Client: The target is a bacterial nucleotidyltransferase: MIHAGNNMTELTESKLVEITERLVHALHPKQVVLFGSHAWGQPHKDSDADLLVIVEKEGEPGYRLAQQAYRALYGVRYPCDVIVHTAEEVERAKQVKTSLLRRIVEQGRVLYG

The starting antibody Fv, numbered sequentially along each chain, is: VH: QVQLVQSGAEVKKPGSSVKVSCKASGGTFNERGIGWVRQAPGQGLEWMGVIFRVVRYTDYPQRFQGRVTITADESTATAYMELRSLRSDDTAVYYCARIDFLPDGGSVPLYWGQGTLVTVSS VL: DIQMTQSPSSLSASVGDRVTITCRASDMDDNDLNWYQHKPGEAPKLLIYSASTLQTGVPSRFSGSGSGTDFTLTINNLQPEDFATYYCQQGDPTPWSFGGGTKVEIK

The two are predicted to dock like this:
């Protein structure tokens, strides 16, 4: 049984599939990576689905890509927190020991790519 | 225009396998899931499983686990459902369906193939 | 896996009647419950999604209600084209499942 009776809405595999396919359709990314408590920690009832979308495009402002990601997730019935970065930005961030992007790449769950 | 075209009817012996194909046209295949449903004579609709190829996800009801395999071939825009160790009670019409996203979240089998009759008899 | 219990299994009704079909899920928490109409020789047709939202092109005499584990499809002012079998279907989590069906027959 996936639910134990008095359930809050859970982040099911089918919700992750929906989230990922919406992002892939909208952004055509290189990768989509789940991070945060659902990937490396202890999710609680208020935990968002934390997602990194890695794109190839350069020159596109990050805020514009984030807007596209949130539009693609409109209607999804689970709270999502999405960041979008280029592959180049991710490679640079991996050189910084304490960077969040390094942790995501090293410890996150790859959903696409 | 979304279209799903399935392979033709088949007659099979008990203990054998069947592999039904479902070819998509109208650009529907690569970014959508494909599900499979059957209906035996005088019975209701029965979910058999789903594939979301882009994210490498498949899932099957417990009663089909181990007997059914759903696959997809992007190059031909075709999904397949293989049912093994056939029994006479597997006689049914088998449908494929494209899984579409709903405006308020979630997804459903929305566009359906024409159905494929599989008859299992000795 | 989620089990869907649908009742009644069949009913007889006349044109103009109001009919009510129920569906109970063994476990559900997000109202991802859909209703389909199925006629012999045709593919199933989506009527209601997310428990209560009417699919585009479906007559307003169809309505859905319910939450949690108990759901209802209502057909008001039954029309000749409404004699069919109706199925509920849970759409999250996977694997999905259908109810056993309710055949609506002419009295």
């Amino acid at each position: 049984m996936i639910h134990a009776g008095n359930n809050m809405t859970e982040l099911t595999e089918s919700k992750l599939v929906e989230i990922t396919e919406r992002l892939v359709h909208a952004l055509h990314p290189k990768q989509v990576v789940l991070f945060g408590s659902h990937a490396w920690g202890q999710p609680h009832k208020d935990s968002d689905a934390d997602l990194l979308v890695i794109v190839e495009k350069e020159g596109e402002p990050g805020y514009r890509l984030a807007q596209q990601a949130y539009r693609a997730l409109y209607g999804v019935r689970y709270p999502c927190d999405v960041i979008v970065h280029t592959a180049e930005e991710v490679e640079r961030a991996k050189q910084v020991k304490t960077s969040l992007l390094r942790r995501i790449v090293e410890q996150g769950r790859v959903l696409y790519g | 225009q979304v279209q799903l075209v399935q392979s033709g009817a088949e007659v099979k012996k008990p203990g054998s396998s069947v592999k039904v194909s479902c070819k998509a046209s109208g650009g529907t295949f690569n970014e959508r899931g494909i599900g499979w449903v059957r209906q035996a004579p005088g019975q209701g609709l029965e979910w058999m499983g789903v594939i979301f190829r882009v994210v490498r996800y498949t899932d099957y009801p417990q009663r089909f686990q181990g007997r059914v395999t759903i696959t997809a071939d992007e190059s031909t825009a075709t999904a397949y459902m293989e049912l093994r160790s056939l029994r006479s009670d597997d006689t049914a019409v088998y449908y494929c369906a494209r899984i579409d996203f709903l405006p308020d979240g979630g997804s459903v089998p929305l566009y359906w193939g024409q159905g494929t009759l599989v008859t299992v008899s000795s | 896996d989620i089990q869907m219990t649908q009742s009644p299994s069949s009913l007889s009704a006349s044109v103009g009647d109001r009919v009510t079909i129920t569906c109970r899920a063994s476990d559900m928490d997000d109202n991802d419950l859909n209703w389909y109409q199925h006629k012999p020789g045709e593919a199933p047709k989506l009527l209601i999604y997310s428990a209560s939202t009417l699919q585009t092109g479906v007559p307003s005499r169809f309505s859905g209600s319910g939450s949690g584990t108990d759901f209802t499809l209502t057909i008001n002012n039954l029309q000749p084209e409404d004699f069919a079998t109706y199925y509920c279907q849970q759409g999250d989590p996977t694997p999905w499942s259908f109810g056993g069906g309710t055949k609506v027959e002419i009295k």

Consultant: All structures and outcomes here come from computation, not from experiment.

Client: What happens with heavy glycine 33 to tryptophan and light threonine 94 to leucine?

Consultant: Predicted affinity decreases sharply. Originally, Gly33 in CDR-H1 grazes target Glu21, and Thr94 in CDR-L3 rests against target Ser14. The variant has no reliable placement on the target. Tryptophan may need more room than glycine leaves, but either mutation could be responsible.

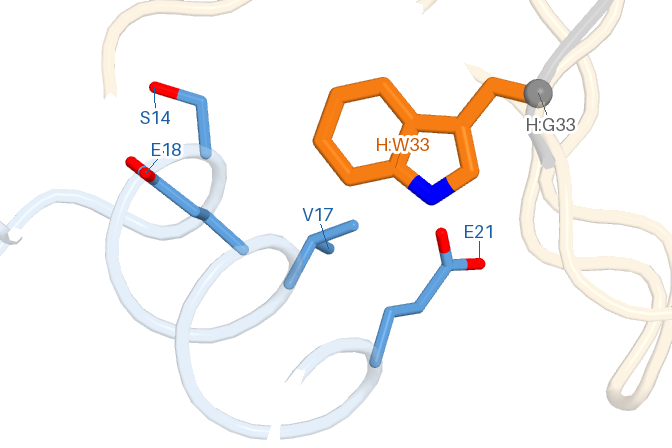
Heavy glycine 33 to tryptophan, overlaid on the earlier pose near target Val17 and Glu21, with the old side chain gray, the new orange and the target blue. In every panel, a dashed line is a polar contact in that particular model; the text counts only contacts that most of the models share.

Client: What about heavy proline 103 to tyrosine with heavy glycine 105 to aspartate?

Consultant: The modelled interaction gets much weaker. In CDR-H3, Pro103 skims target Tyr74 and Gly75, while Gly105 lies beside target Glu18, Arg22 and the loop from Gly75 to Arg77. The new contacts are uncertain, though aspartate might crowd this space or repel Glu18.

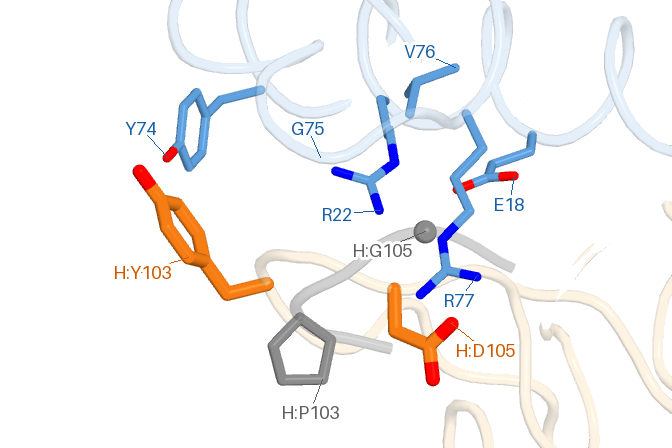
Heavy proline 103 to tyrosine and glycine 105 to aspartate, with target Glu18, Arg22 and Tyr74.

Client: And heavy glycine 105 to lysine with light serine 50 to aspartate?

Consultant: Computed binding goes far down. Ser50 in CDR-L2 originally just brushes target Arg77, and no dependable complex emerges after the mutations. Both charges at heavy 105 now appear in losing designs, suggesting a need for glycine's size or flexibility, although neither is tested alone.

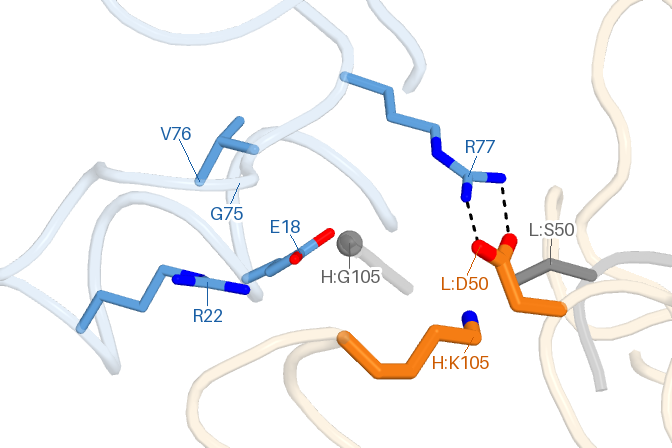
Heavy glycine 105 to lysine and light serine 50 to aspartate, with target Glu18, Arg22 and Arg77.

Client: How do heavy glutamate 31 to asparagine and heavy glycine 106 to tyrosine fare?

Consultant: This is expected to be a much weaker binder. In the incumbent, Glu31 in CDR-H1 leans on and hydrogen-bonds to target His25, and Gly106 in CDR-H3 has a backbone hydrogen bond with target Glu18. The variant's position is unresolved; a shorter side chain might miss His25, or tyrosine might distort CDR-H3.

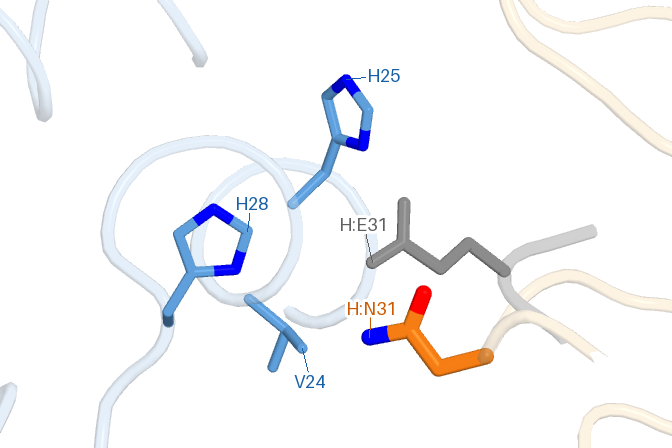
Heavy glutamate 31 to asparagine, with target Val24, His25 and His28.

Client: What of heavy leucine 102 to tryptophan and heavy proline 103 to leucine?

Consultant: Predicted affinity decreases greatly. Leu102 in CDR-H3 starts with a backbone hydrogen bond to target Arg22, and Pro103 lies near target Tyr74. Their replacements cannot be placed reliably. Adding bulk while removing proline's rigidity could reshape the loop.

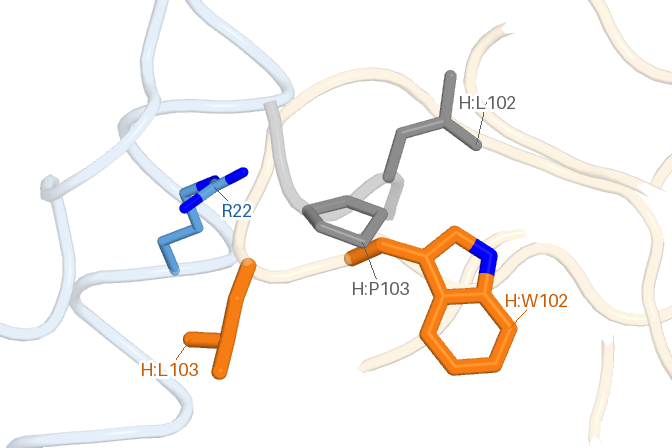
Heavy leucine 102 to tryptophan and proline 103 to leucine, with target Arg22.

Client: And light aspartate 29 to leucine with light aspartate 92 to tyrosine?

Consultant: Computed binding goes down steeply. Asp29 in CDR-L1 only grazes target Asn7 and Met8, but Asp92 in CDR-L3 hydrogen-bonds to target Ser14 and forms a salt bridge with target Lys15. Neutral tyrosine cannot keep that charge pairing, which may help explain why no convincing complex appears.

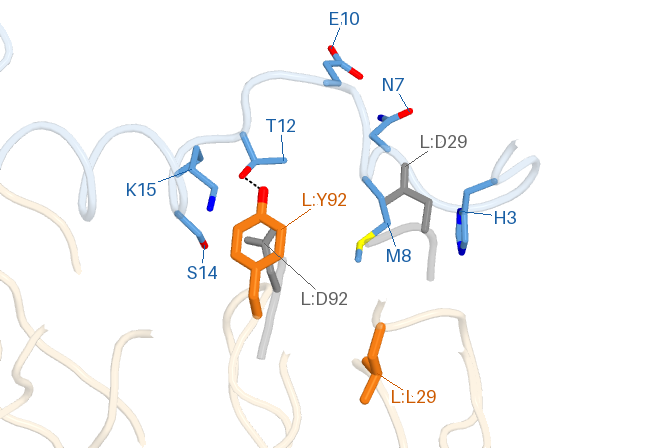
Light aspartate 29 to leucine and aspartate 92 to tyrosine, with target Asn7, Met8, Ser14 and Lys15.

Client: Suppose the heavy chain takes glutamate 31 to phenylalanine, proline 103 to asparagine and aspartate 104 to asparagine?

Consultant: The modelled interaction gets weaker. Phe31 lacks glutamate's hydrogen-bonding group and loses target His25. Asn103 only brushes target Tyr74, and Asn104 trades a backbone hydrogen bond with target Arg77 for glancing contacts along that loop. Light Pro93 settles against target Thr12, but heavy Gly106 loses its bond to target Glu18. Salt bridges also vanish between light Asp32 and target Arg77, and between light Asp92 and target Lys15. These polar losses plausibly outweigh the gain.

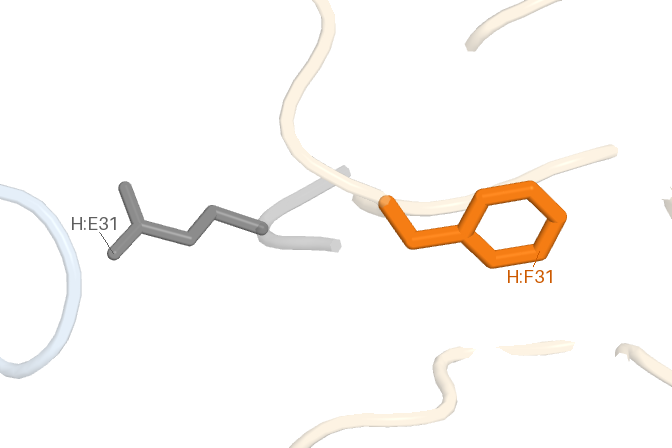
Heavy glutamate 31 to phenylalanine, with the old binder overlaid on the new pose and no target residue near enough to draw.

Client: What follows from light aspartate 92 to serine and light proline 93 to serine?

Consultant: A far weaker binder is expected. Pro93 in CDR-L3 has only faint contact with target Ser14 in the incumbent, and the variant's arrangement is unclear. Serine, like tyrosine, lacks the charge Asp92 offers target Lys15, though losing proline may also loosen the loop.

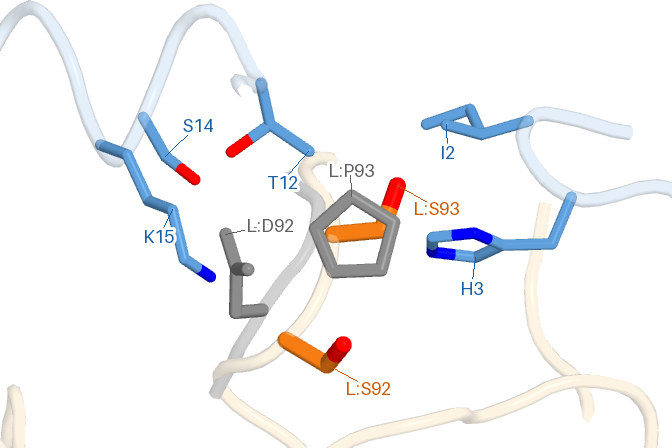
Light aspartate 92 to serine and proline 93 to serine, overlaid on the earlier pose near target Ser14 and Lys15.

Client: How about heavy phenylalanine 52 to asparagine, valine 54 to isoleucine and glycine 105 to aspartate?

Consultant: Predicted affinity decreases severely. In CDR-H2, Phe52 lies against target Val17 and Glu21, and Val54 against target Val24 and Tyr112. No trustworthy new contacts emerge. Asparagine gives up a broad nonpolar surface, but Asp105 also appears in an earlier losing design, so the cause stays open.

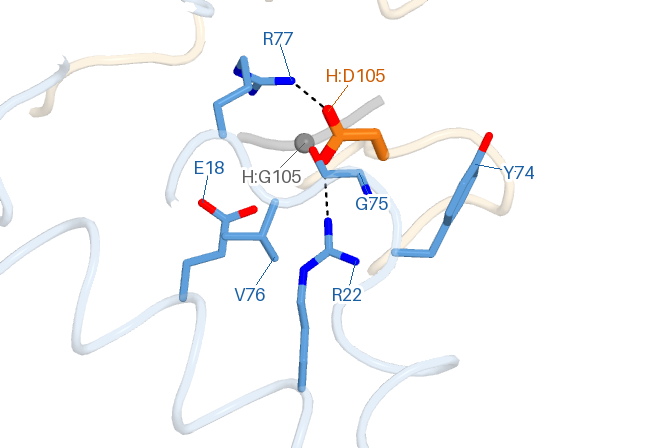
Heavy glycine 105 to aspartate, with target Glu18, Arg22 and Arg77.

Client: And heavy phenylalanine 101 to leucine with light serine 50 to glycine?

Consultant: Computed binding goes down a long way. Phe101 in CDR-H3 spreads across target Glu18, Glu21 and Arg22, whose side chains offer nonpolar stems beneath their charged tips. The variant has no clear fit. Leucine may cover that surface poorly, though losing Ser50 near target Arg77 could contribute.

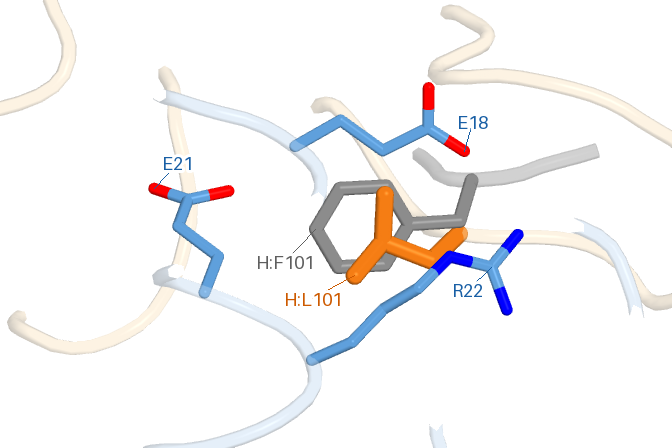
Heavy phenylalanine 101 to leucine, with target Glu18, Glu21 and Arg22.

Client: What about heavy aspartate 104 to glutamine with light asparagine 31 to aspartate?

Consultant: Predicted affinity increases, and this design replaces the start as the incumbent. Gln104 keeps the backbone hydrogen bond with target Arg77, and light 31 in CDR-L1 still only grazes that arginine, so the local contacts explain little. Elsewhere, heavy Arg32 now meets target His25, light Asp29 meets target Thr9, and light Pro93 meets target Thr12, while light Asp32 loses its salt bridge to Arg77. The benefit may come from this broader fit.

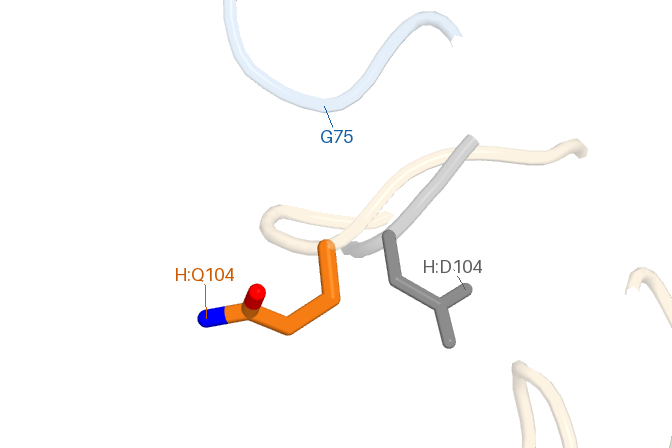
Heavy aspartate 104 to glutamine, with target Gly75.

Client: How do heavy valine 55 to isoleucine, heavy phenylalanine 101 to glycine and light proline 93 to aspartate fare?

Consultant: The modelled interaction gets much weaker than the incumbent's. There, Val55 in CDR-H2 nestles against target Val17 and Thr20, Phe101 covers the target helix from Glu18 to His25, and Pro93 rests on target Thr12. The replacements' contacts are undetermined. Removing the aromatic ring is a plausible cause, but is not isolated.

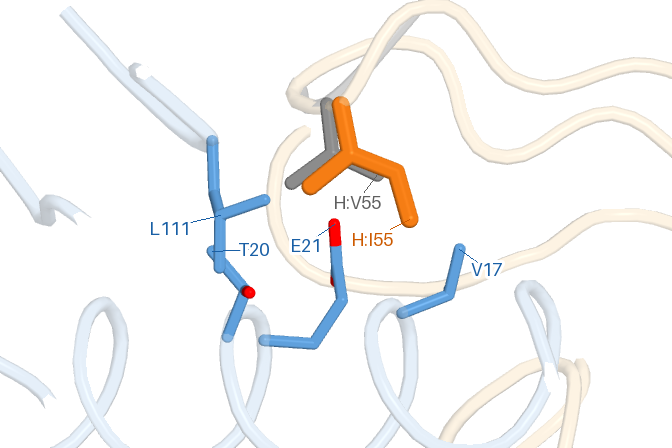
Heavy valine 55 to isoleucine, overlaid on the earlier pose near target Val17 and Thr20.

Client: And heavy leucine 102 to proline, heavy glutamine 104 to glutamate and light aspartate 31 to asparagine?

Consultant: Computed binding goes up, making this the incumbent. Pro102 retains the backbone hydrogen bond with target Arg22. Glu104 loses the one with target Arg77 and merely skims target Tyr74 and Gly75, while the restored light Asn31 still grazes Arg77. Heavy Pro103 gains a hydrogen bond with Gly75, backbone to backbone, and light Asp30 regains a backbone bond with Arg77 seen at the start. Heavy Gly106 loses its bond to target Glu18, and heavy Glu31 and light Asp29 no longer press against target His25 and Thr9, respectively. Proline may hold CDR-H3 in a suitable shape, but no single mutation can take the credit.

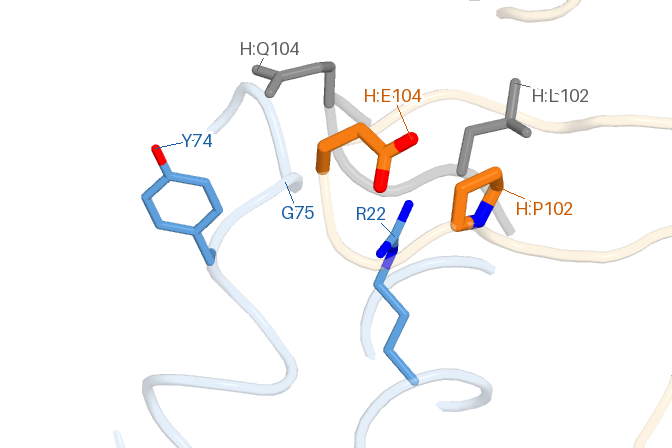
Heavy leucine 102 to proline and glutamine 104 to glutamate, with target Arg22, Tyr74 and Gly75.

Client: What happens with heavy phenylalanine 101 to lysine, heavy glycine 106 to tyrosine and light methionine 28 to histidine?

Consultant: This is expected to be a far weaker binder. In the incumbent, Phe101 still covers the target helix, Gly106 has a backbone hydrogen bond with target Arg22, and Met28 in CDR-L1 makes no lasting contact. The variant cannot be positioned with confidence. Lysine lacks the flat ring, and tyrosine may again strain the loop.

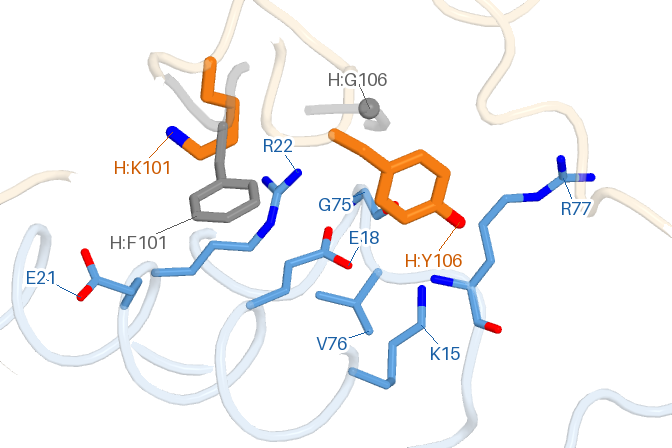
Heavy phenylalanine 101 to lysine and glycine 106 to tyrosine, overlaid on the earlier pose near target Glu18, Glu21 and Arg22.

Client: Which design is best overall?

Consultant: The incumbent, which differs from the start only by heavy leucine 102 to proline and heavy aspartate 104 to glutamate. Predicted affinity increases greatly over the start, with moderate confidence in the modelled interface. Its sequence is: VH: QVQLVQSGAEVKKPGSSVKVSCKASGGTFNERGIGWVRQAPGQGLEWMGVIFRVVRYTDYPQRFQGRVTITADESTATAYMELRSLRSDDTAVYYCARIDFPPEGGSVPLYWGQGTLVTVSS VL: DIQMTQSPSSLSASVGDRVTITCRASDMDDNDLNWYQHKPGEAPKLLIYSASTLQTGVPSRFSGSGSGTDFTLTINNLQPEDFATYYCQQGDPTPWSFGGGTKVEIK

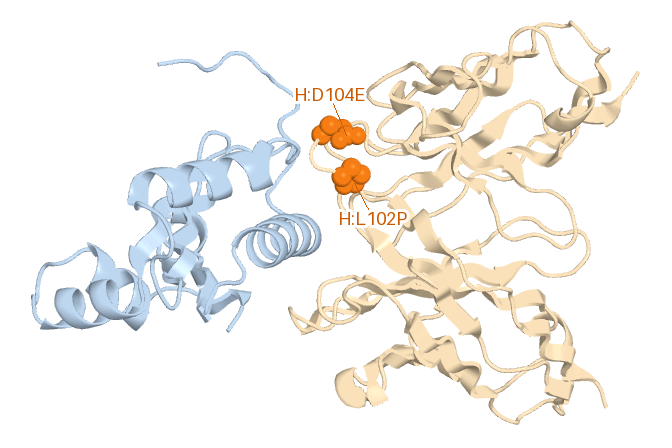
The whole final complex, with the target pale blue, the binder pale orange and side chains differing from the start as orange spheres.

Client: So what does this target want from a binder?

Consultant: The predictions favor aromatic and nonpolar side chains over the target helix from Val17 to Arg22, supplied by heavy Phe52, Val55, Tyr57 and Phe101, with heavy Val54 on target Tyr112. Polar partners flank them: acidic light Asp30 and Asp92 for target Lys15, light Asp92 and Thr94 for target Ser14, and heavy Glu31 and Arg32 for target His25. In CDR-H3, they favor Pro102, Pro103 and Glu104 together, in a loop that makes backbone hydrogen bonds with target Arg22 and Gly75.

Because the mutations come in groups, lessons about single positions remain inferences. Still, the predictions argue against replacing the glycines at heavy 33, 105 and 106 with bulky or charged residues, removing the rings at heavy 52 and 101, or neutralizing light Asp92.